# Tuning a nanobody against a nuclear transport factor 2 family protein

The target is a nuclear transport factor 2 family protein from Oceanospirillaceae, possibly a single domain of it: MNITQPLRTDIEGACIRLVLDAVHAVDQQIYRDFADCFSADGLLYRPGQSEPLRGPAAILDAYESRPASRMTRHICTNMRVDIHSVTSSTVYSYVQLYAKDLSDADSSSAPALKVGEFEDHCVCQNGRWLIAERKARFVM

The starting binder is a nanobody (VHH): QVQLQESGGGLVQAGGSLRLSCAVSGISSSSVFMYWYRQAPGKQRELVAIITGSGNTGYADSAKGRFTISRDNTKNTVYLQMDNLKPEDTAVYYCNAGSSTGSYWGQGTQVTVSS

Modelled complex:
Amino acid sequence: MNITQPLRTDIEGACIRLVLDAVHAVDQQIYRDFADCFSADGLLYRPGQSEPLRGPAAILDAYESRPASRMTRHICTNMRVDIHSVTSSTVYSYVQLYAKDLSDADSSSAPALKVGEFEDHCVCQNGRWLIAERKARFVM
Amino acid sequence: QVQLQESGGGLVQAGGSLRLSCAVSGISSSSVFMYWYRQAPGKQRELVAIITGSGNTGYADSAKGRFTISRDNTKNTVYLQMDNLKPEDTAVYYCNAGSSTGSYWGQGTQVTVSS
Repeated sequence: MNITQPLRTDIEGACIRLVLDAVHAVDQQIYRDFADCFSADGLLYRPGQSEPLRGPAAILDAYESRPASRMTRHICTNMRVDIHSVTSSTVYSYVQLYAKDLSDADSSSAPALKVGEFEDHCVCQNGRWLIAERKARFVM
Repeated sequence: QVQLQESGGGLVQAGGSLRLSCAVSGISSSSVFMYWYRQAPGKQRELVAIITGSGNTGYADSAKGRFTISRDNTKNTVYLQMDNLKPEDTAVYYCNAGSSTGSYWGQGTQVTVSS
């Protein structure tokens, strides 16, 4: 890949921002914004699911059905970006997912924690970086 | 309001040159990634060149070595210098400003390269 180092740095920043924007949107329950982070034929492989959600409409539908009382925080760290071209990259993230249903009678219970990874193939289409494929899995 | 307006297209013979301009208002062209795209009849819109907010540039393979993207921050204007034009470069050229929340397009400028 013959991308200059300064251009690579700029693209890395844009791709990291995309991944962080996506988890922010889902954690704030702004599911339209989350779904719109994906390209039109984008694939979302959720942990433990063999079939992906295909495209923003399917992603939105799946996430809107979640109970509003379920709170999540995805803490993304150790992010690495492989640049393939000026329009294509892969972002690798460690993810700590904290989840709790706020409707539980015992409000003192600790949130559930799962540790996982994202592998996000990102593309630049029409001036916008989008997730073309997310592979999400739990590792512990 | 963000507005982009392209100019500088026209008819040129193969081997010739054109300089496209994209006047930007409503945002700083150095605060976003700026792009040139083109669309030939019956084809999908394709990336030609990128200039980042820091001024770093990249090109599609079809443009490398022949086209140069640049920016004049005092005029808030992005340029595409196109040299050694070929009939395959015939297209409507669009300026684009891209952000995480969306993108903004100009109306396009026609470039026609005759053989």

The site spans the target's N-terminal loop (M1, N2, T4), helical residues P6, L7, D10, I11, A14 and D21, loop residue V86, and the strands and turn from C124 to R128. At the start, binder F33, T52 and N56 gather around target D10, while binder Y35, Y37, S100, S103 and W105 meet the region of the turn. Numbering runs sequentially along each chain and follows no antibody scheme.

All structures and outcomes here are computed by a prediction model, so real binding may differ. Each variant is made from the best design so far, called the parent, and compared with it.

## 1. T52H

Problem: Binder T52, in CDR2, lies against target D10 and hydrogen bonds to it. What happens when it becomes histidine?

Solution: The variant scores far below the parent, and the model cannot place it reliably on the target. Histidine can also donate a hydrogen bond, but its ring probably needs more room than threonine's compact side chain.

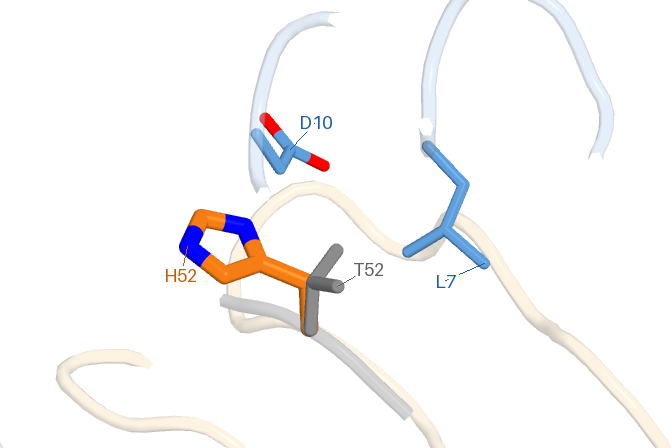
T52H beside target L7 and D10, with the old side chain in gray, the new one in orange and target residues in blue. Here and below, any dashes link polar atoms that lie close in one sampled model; the discussion ignores those that don't recur across predictions.

## 2. T52K and S99Q

Problem: Binder T52 bonds to target D10, and S99 in CDR3 only grazes target G127 and R128. How do lysine and glutamine fare in their places?

Solution: The predicted effect is strongly negative, and no dependable binding arrangement emerges. Lysine complements the charge of D10, but it may be too long for this spot. Either mutation could be responsible.

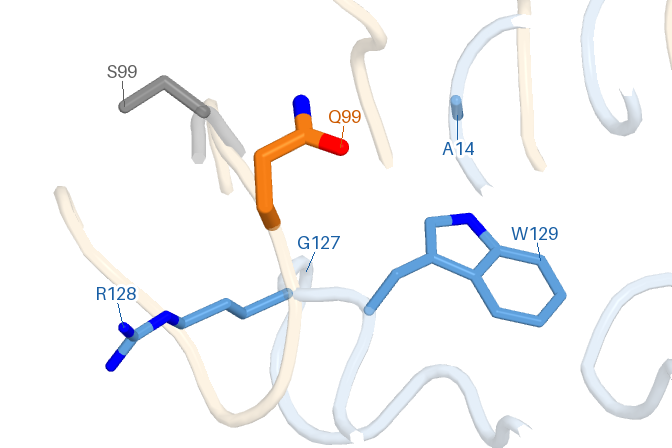
S99Q, with the variant laid onto the parent's pose, near target A14, G127, R128 and W129.

## 3. S54W

Problem: Binder S54, in CDR2, makes only faint contact with target D10. What does tryptophan do here?

Solution: It brings a predicted loss. W54 does rest against D10, but a large, mostly nonpolar ring is likely a poor neighbor for a carboxylate, which prefers water or small polar partners.

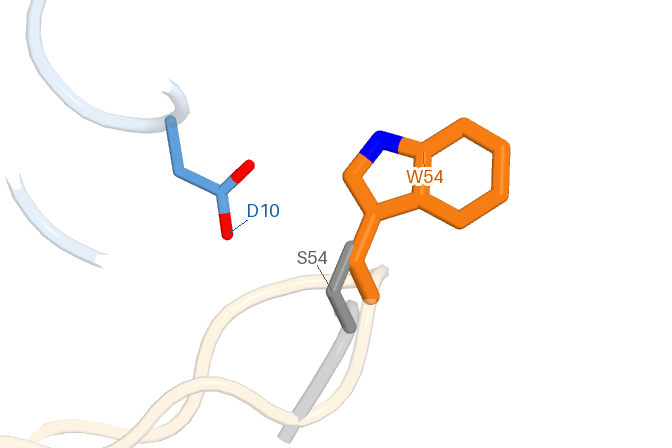
S54W next to target D10.

## 4. N96L

Problem: Binder N96, at the base of CDR3, just brushes target N126 and G127. How does leucine, similar in size but nonpolar, compare?

Solution: The variant scores above the parent, and N96L is carried forward. L96 sits against target N126, and the wider interface shifts. Binder F33 trades target A14 for I11, while binder L47 and I50 reach target M1. Binder Y35 leaves target C124, and Y37 loses its hydrogen bond to the N126 backbone.

Asparagine is costly to bury without good hydrogen bond partners, so leucine may suit this spot better. The new hydrophobic contacts elsewhere may also contribute.

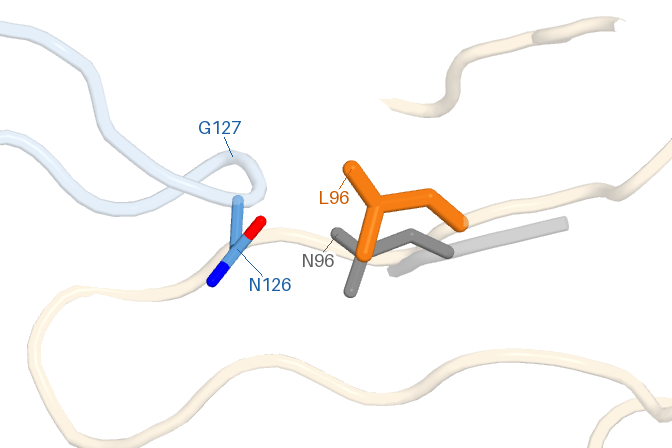
N96L beside target N126 and G127.

## 5. N56D and G98A

Problem: In the new parent, binder N56 in CDR2 touches target P6 and hydrogen bonds to D10. G98 in CDR3 skims target N126 and G127. What follows from aspartate at 56 and alanine at 98?

Solution: A large predicted loss follows, with the binder's placement left uncertain. Aspartate removes the amide's hydrogen bond donor and would put a negative charge beside D10. Repulsion is plausible, though the methyl group added at 98 could also crowd the turn.

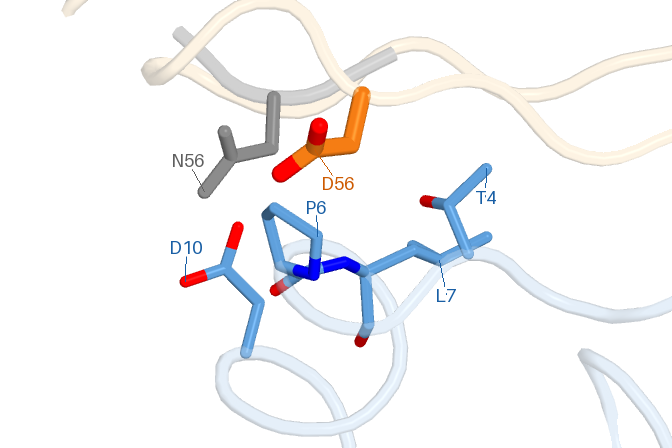
N56D among target T4, P6, L7 and D10.

## 6. N56S

Problem: Binder N56 contacts target P6 and bonds to D10. What changes with the shorter serine?

Solution: The predicted effect is roughly neutral, so the parent stays. S56 keeps both interactions and also touches target L7. A small hydroxyl group appears able to stand in for the amide.

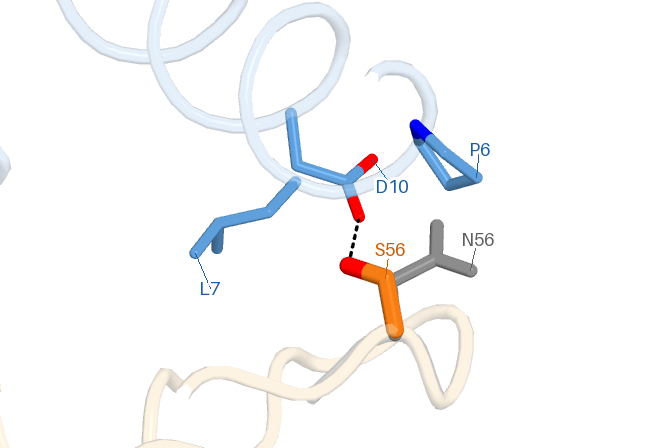
N56S near target P6, L7 and D10.

## 7. S100D

Problem: Binder S100, in CDR3, hydrogen bonds to target R128 through its backbone. How does an aspartate side chain affect the design?

Solution: The variant scores below the parent. The backbone bond survives, but D100 lies close to target D21. Repulsion between these acids likely outweighs any attraction to the arginine.

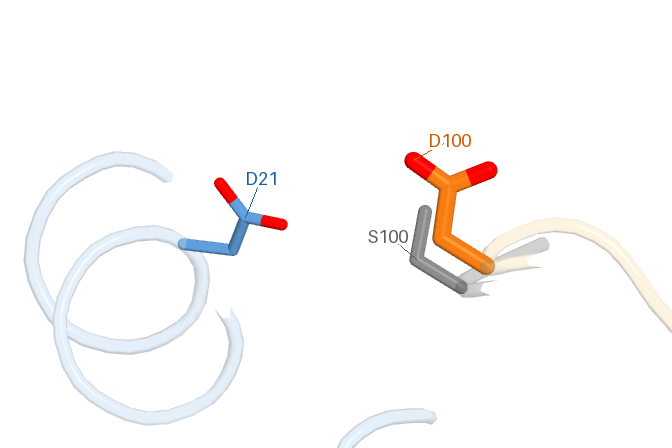
S100D and target D21.

## 8. I50L and G98P

Problem: Binder I50, in CDR2, nestles against target M1 and V86, while G98 hardly meets target N126 and G127. What do leucine at 50 and proline at 98 do together?

Solution: The predicted effect is negative. L50 keeps V86 but loses M1, and P98 presses against G127. Binder Y35 regains target C124, and Y37 touches N126 and bonds to the G127 backbone. Meanwhile, binder L47 leaves target M1, and S103 no longer lies against N126.

The new contacts at the turn may not make up for releasing M1. Proline also restricts the backbone, and the two mutations cannot be judged separately.

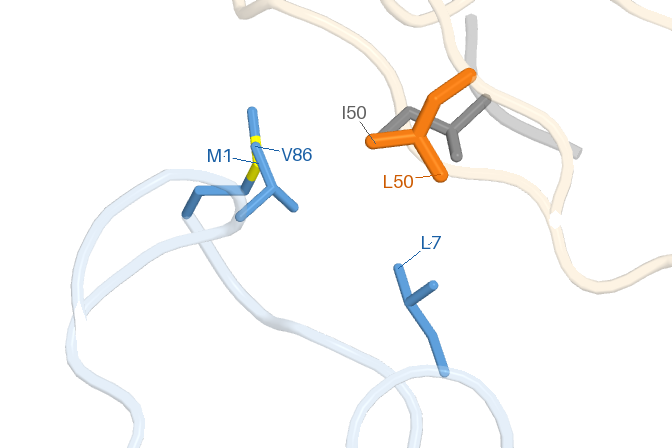
I50L near target M1, L7 and V86.

## 9. Y59R and S100N

Problem: Binder Y59, in CDR2, lightly touches target M1 and N2, and the backbone of S100 bonds to target R128. What is the effect of arginine at 59 with asparagine at 100?

Solution: The variant scores about level with the parent, which is retained. R59 remains marginal and N100 keeps the backbone bond, although binder I50 loses target V86. Unlike aspartate, asparagine brings no negative charge toward D21, which fits the repulsion proposed for S100D.

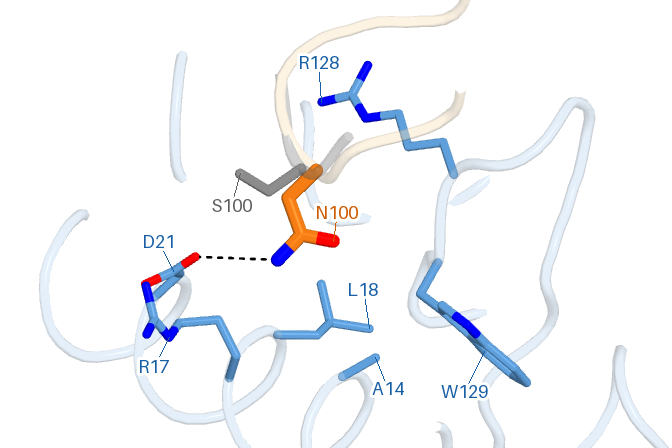
S100N amid target A14, R17, L18, D21, R128 and W129.

## 10. F33P and T52I

Problem: Binder F33, in CDR1, covers target D10 and I11, and T52 hydrogen bonds to D10. How does the design respond to proline at 33 and isoleucine at 52?

Solution: The predicted loss is large, and the model finds no trustworthy fit. Proline removes the aromatic surface, while isoleucine keeps threonine's branching but lacks its hydroxyl. Either change could undermine the contacts around D10.

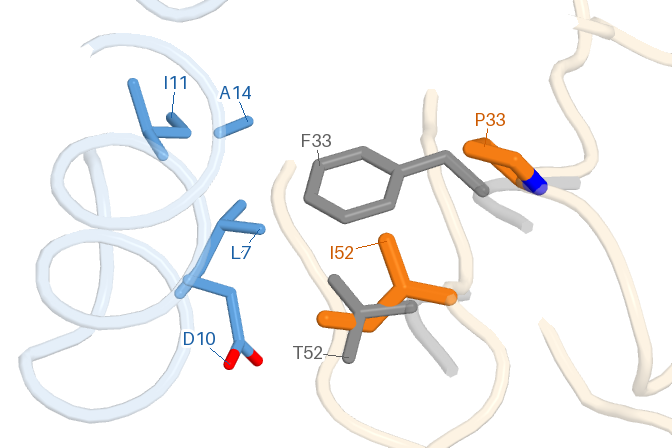
T52I and F33P with target L7, D10, I11 and A14.

## 11. G58V

Problem: Binder G58, in CDR2, has only slight contact with target M1 and L7. What happens when it gains a valine side chain?

Solution: The variant scores far below the parent. V58 does contact both hydrophobic residues, but binder F33 loses target I11, and I50 loses M1 and V86. Valine probably acts as a wedge, making its own contacts at the expense of its neighbors' fit.

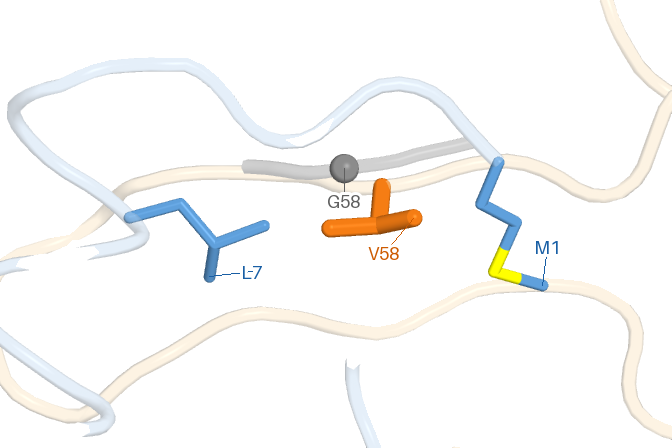
G58V beside target M1 and L7.

## 12. N56Y and Y59I

Problem: Binder N56 touches target P6 and bonds to D10, while Y59 grazes target M1 and N2. How do tyrosine at 56 and isoleucine at 59 perform?

Solution: Their predicted effect is strongly negative. Y56 lies against P6 and D10 without the hydrogen bond, and I59 only brushes M1. The ring at 56 may be too bulky so near the helix, but Y59I could share the blame.

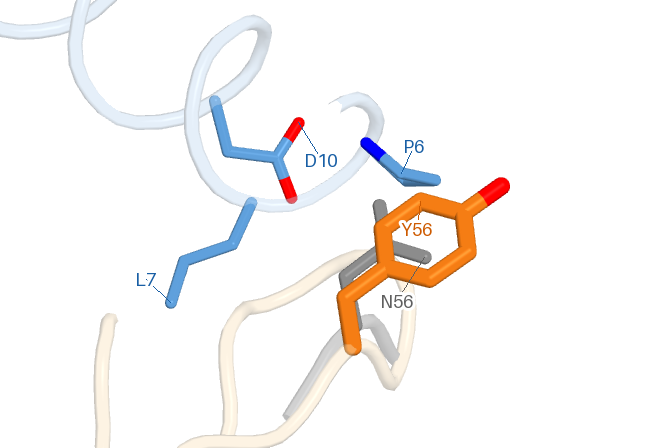
N56Y near target P6, L7 and D10.

## 13. F33Y and N56R

Problem: Binder F33 rests on target D10 and I11, and N56 meets P6 and D10. What comes of tyrosine at 33 with arginine at 56?

Solution: The result is a large predicted loss, with no reliable model of the complex. Both new side chains could in principle bond to D10, yet both need extra space. Crowding at either position is a possible cause.

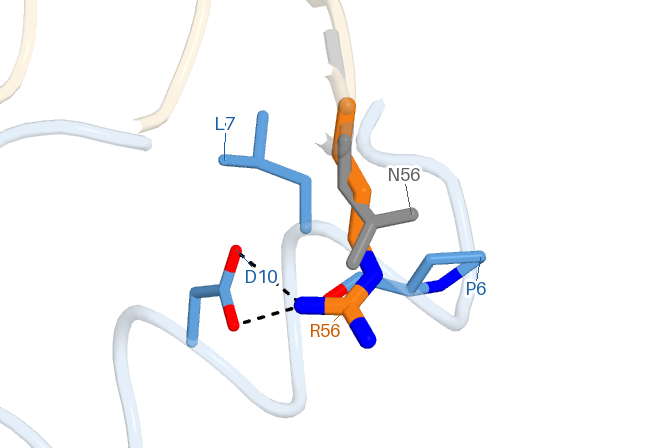
N56R with target P6, L7 and D10.

## 14. S28N and N56A

Problem: Binder S28, in CDR1, has no consistent contact with the target, while N56 touches target P6 and bonds to D10. What do asparagine at 28 and alanine at 56 yield?

Solution: They yield a predicted gain, and both are carried forward. N28 still makes no lasting contact. A56 gives up the bond to D10 and sits against target P6 and L7.

A methyl group plausibly suits this nonpolar patch, and the bond from position 56 appears dispensable. Still, neither mutation is tested alone, so an indirect contribution from S28N remains possible.

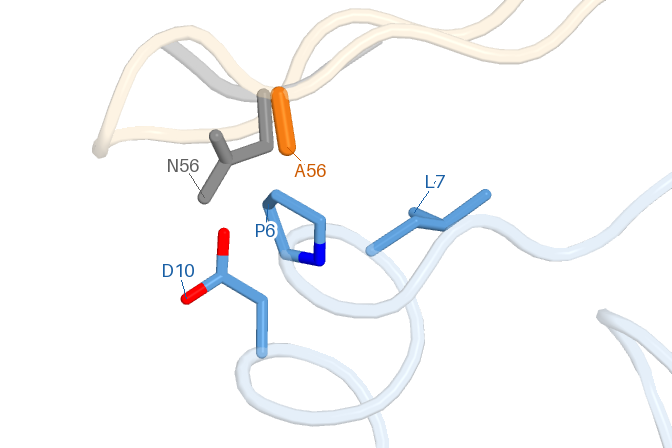
N56A beside target P6, L7 and D10.

## 15. Y59W

Problem: Binder Y59 sits at the fringe of target M1 and N2. What does the larger tryptophan ring do?

Solution: The variant scores below the parent. W59 makes only glancing contact with M1 and none with N2. So small a change in contacts does not explain the loss.

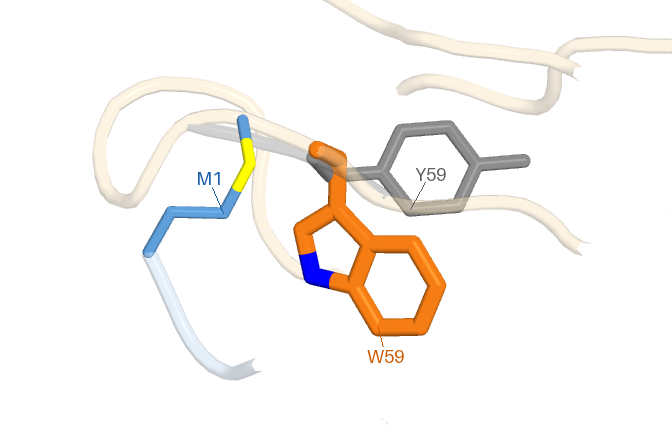
Y59W near target M1.

## What this target wants

The best design combines S28N, N56A and N96L. It scores far above the start, and its predicted interface is moderately confident.

Final sequence: QVQLQESGGGLVQAGGSLRLSCAVSGINSSSVFMYWYRQAPGKQRELVAIITGSGATGYADSAKGRFTISRDNTKNTVYLQMDNLKPEDTAVYYCLAGSSTGSYWGQGTQVTVSS

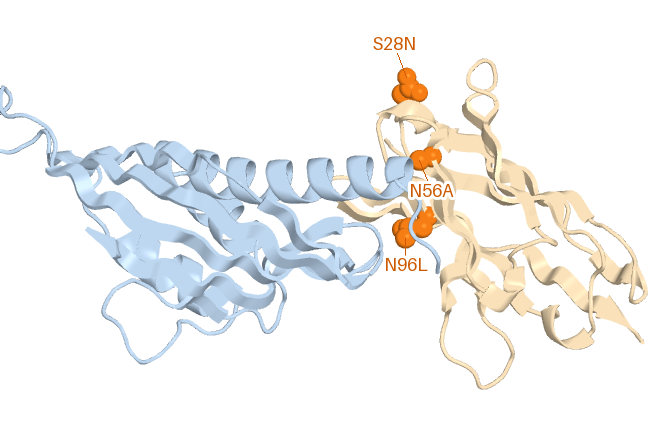
The whole final complex, with the target in pale blue, the binder in pale orange and the side chains that differ from the start as orange spheres.

Around target D10, the predictions favor small hydroxyl side chains. Binder T52 and S54 both hydrogen bond to it in the final model, while F33 covers D10 and I11. Every variant that replaces T52 fares much worse. At binder position 56, facing target P6 and L7, they favor a small residue: alanine appears in the best design, and serine is tolerated.

Binder L47 and I50 provide nonpolar contact with target M1, and I50 also meets V86. Glycine at 58 seems to leave room for this fit.

At the target's turn, the predictions favor leucine over asparagine at binder position 96. It joins S103 and W105 against target N126, with binder Y35 on G127. Hydrogen bonds link binder S103 to the N126 backbone and the binder S100 backbone to target R128. A neutral side chain such as serine or asparagine suits position 100.

The predictions disfavor an acid near target D21, added bulk at binder positions 52, 54 and 58, and tryptophan at 59. Acidic or large residues at 56 also look unfavorable, though that evidence comes only from paired mutations. Overall, they reward a close fit more than added contact.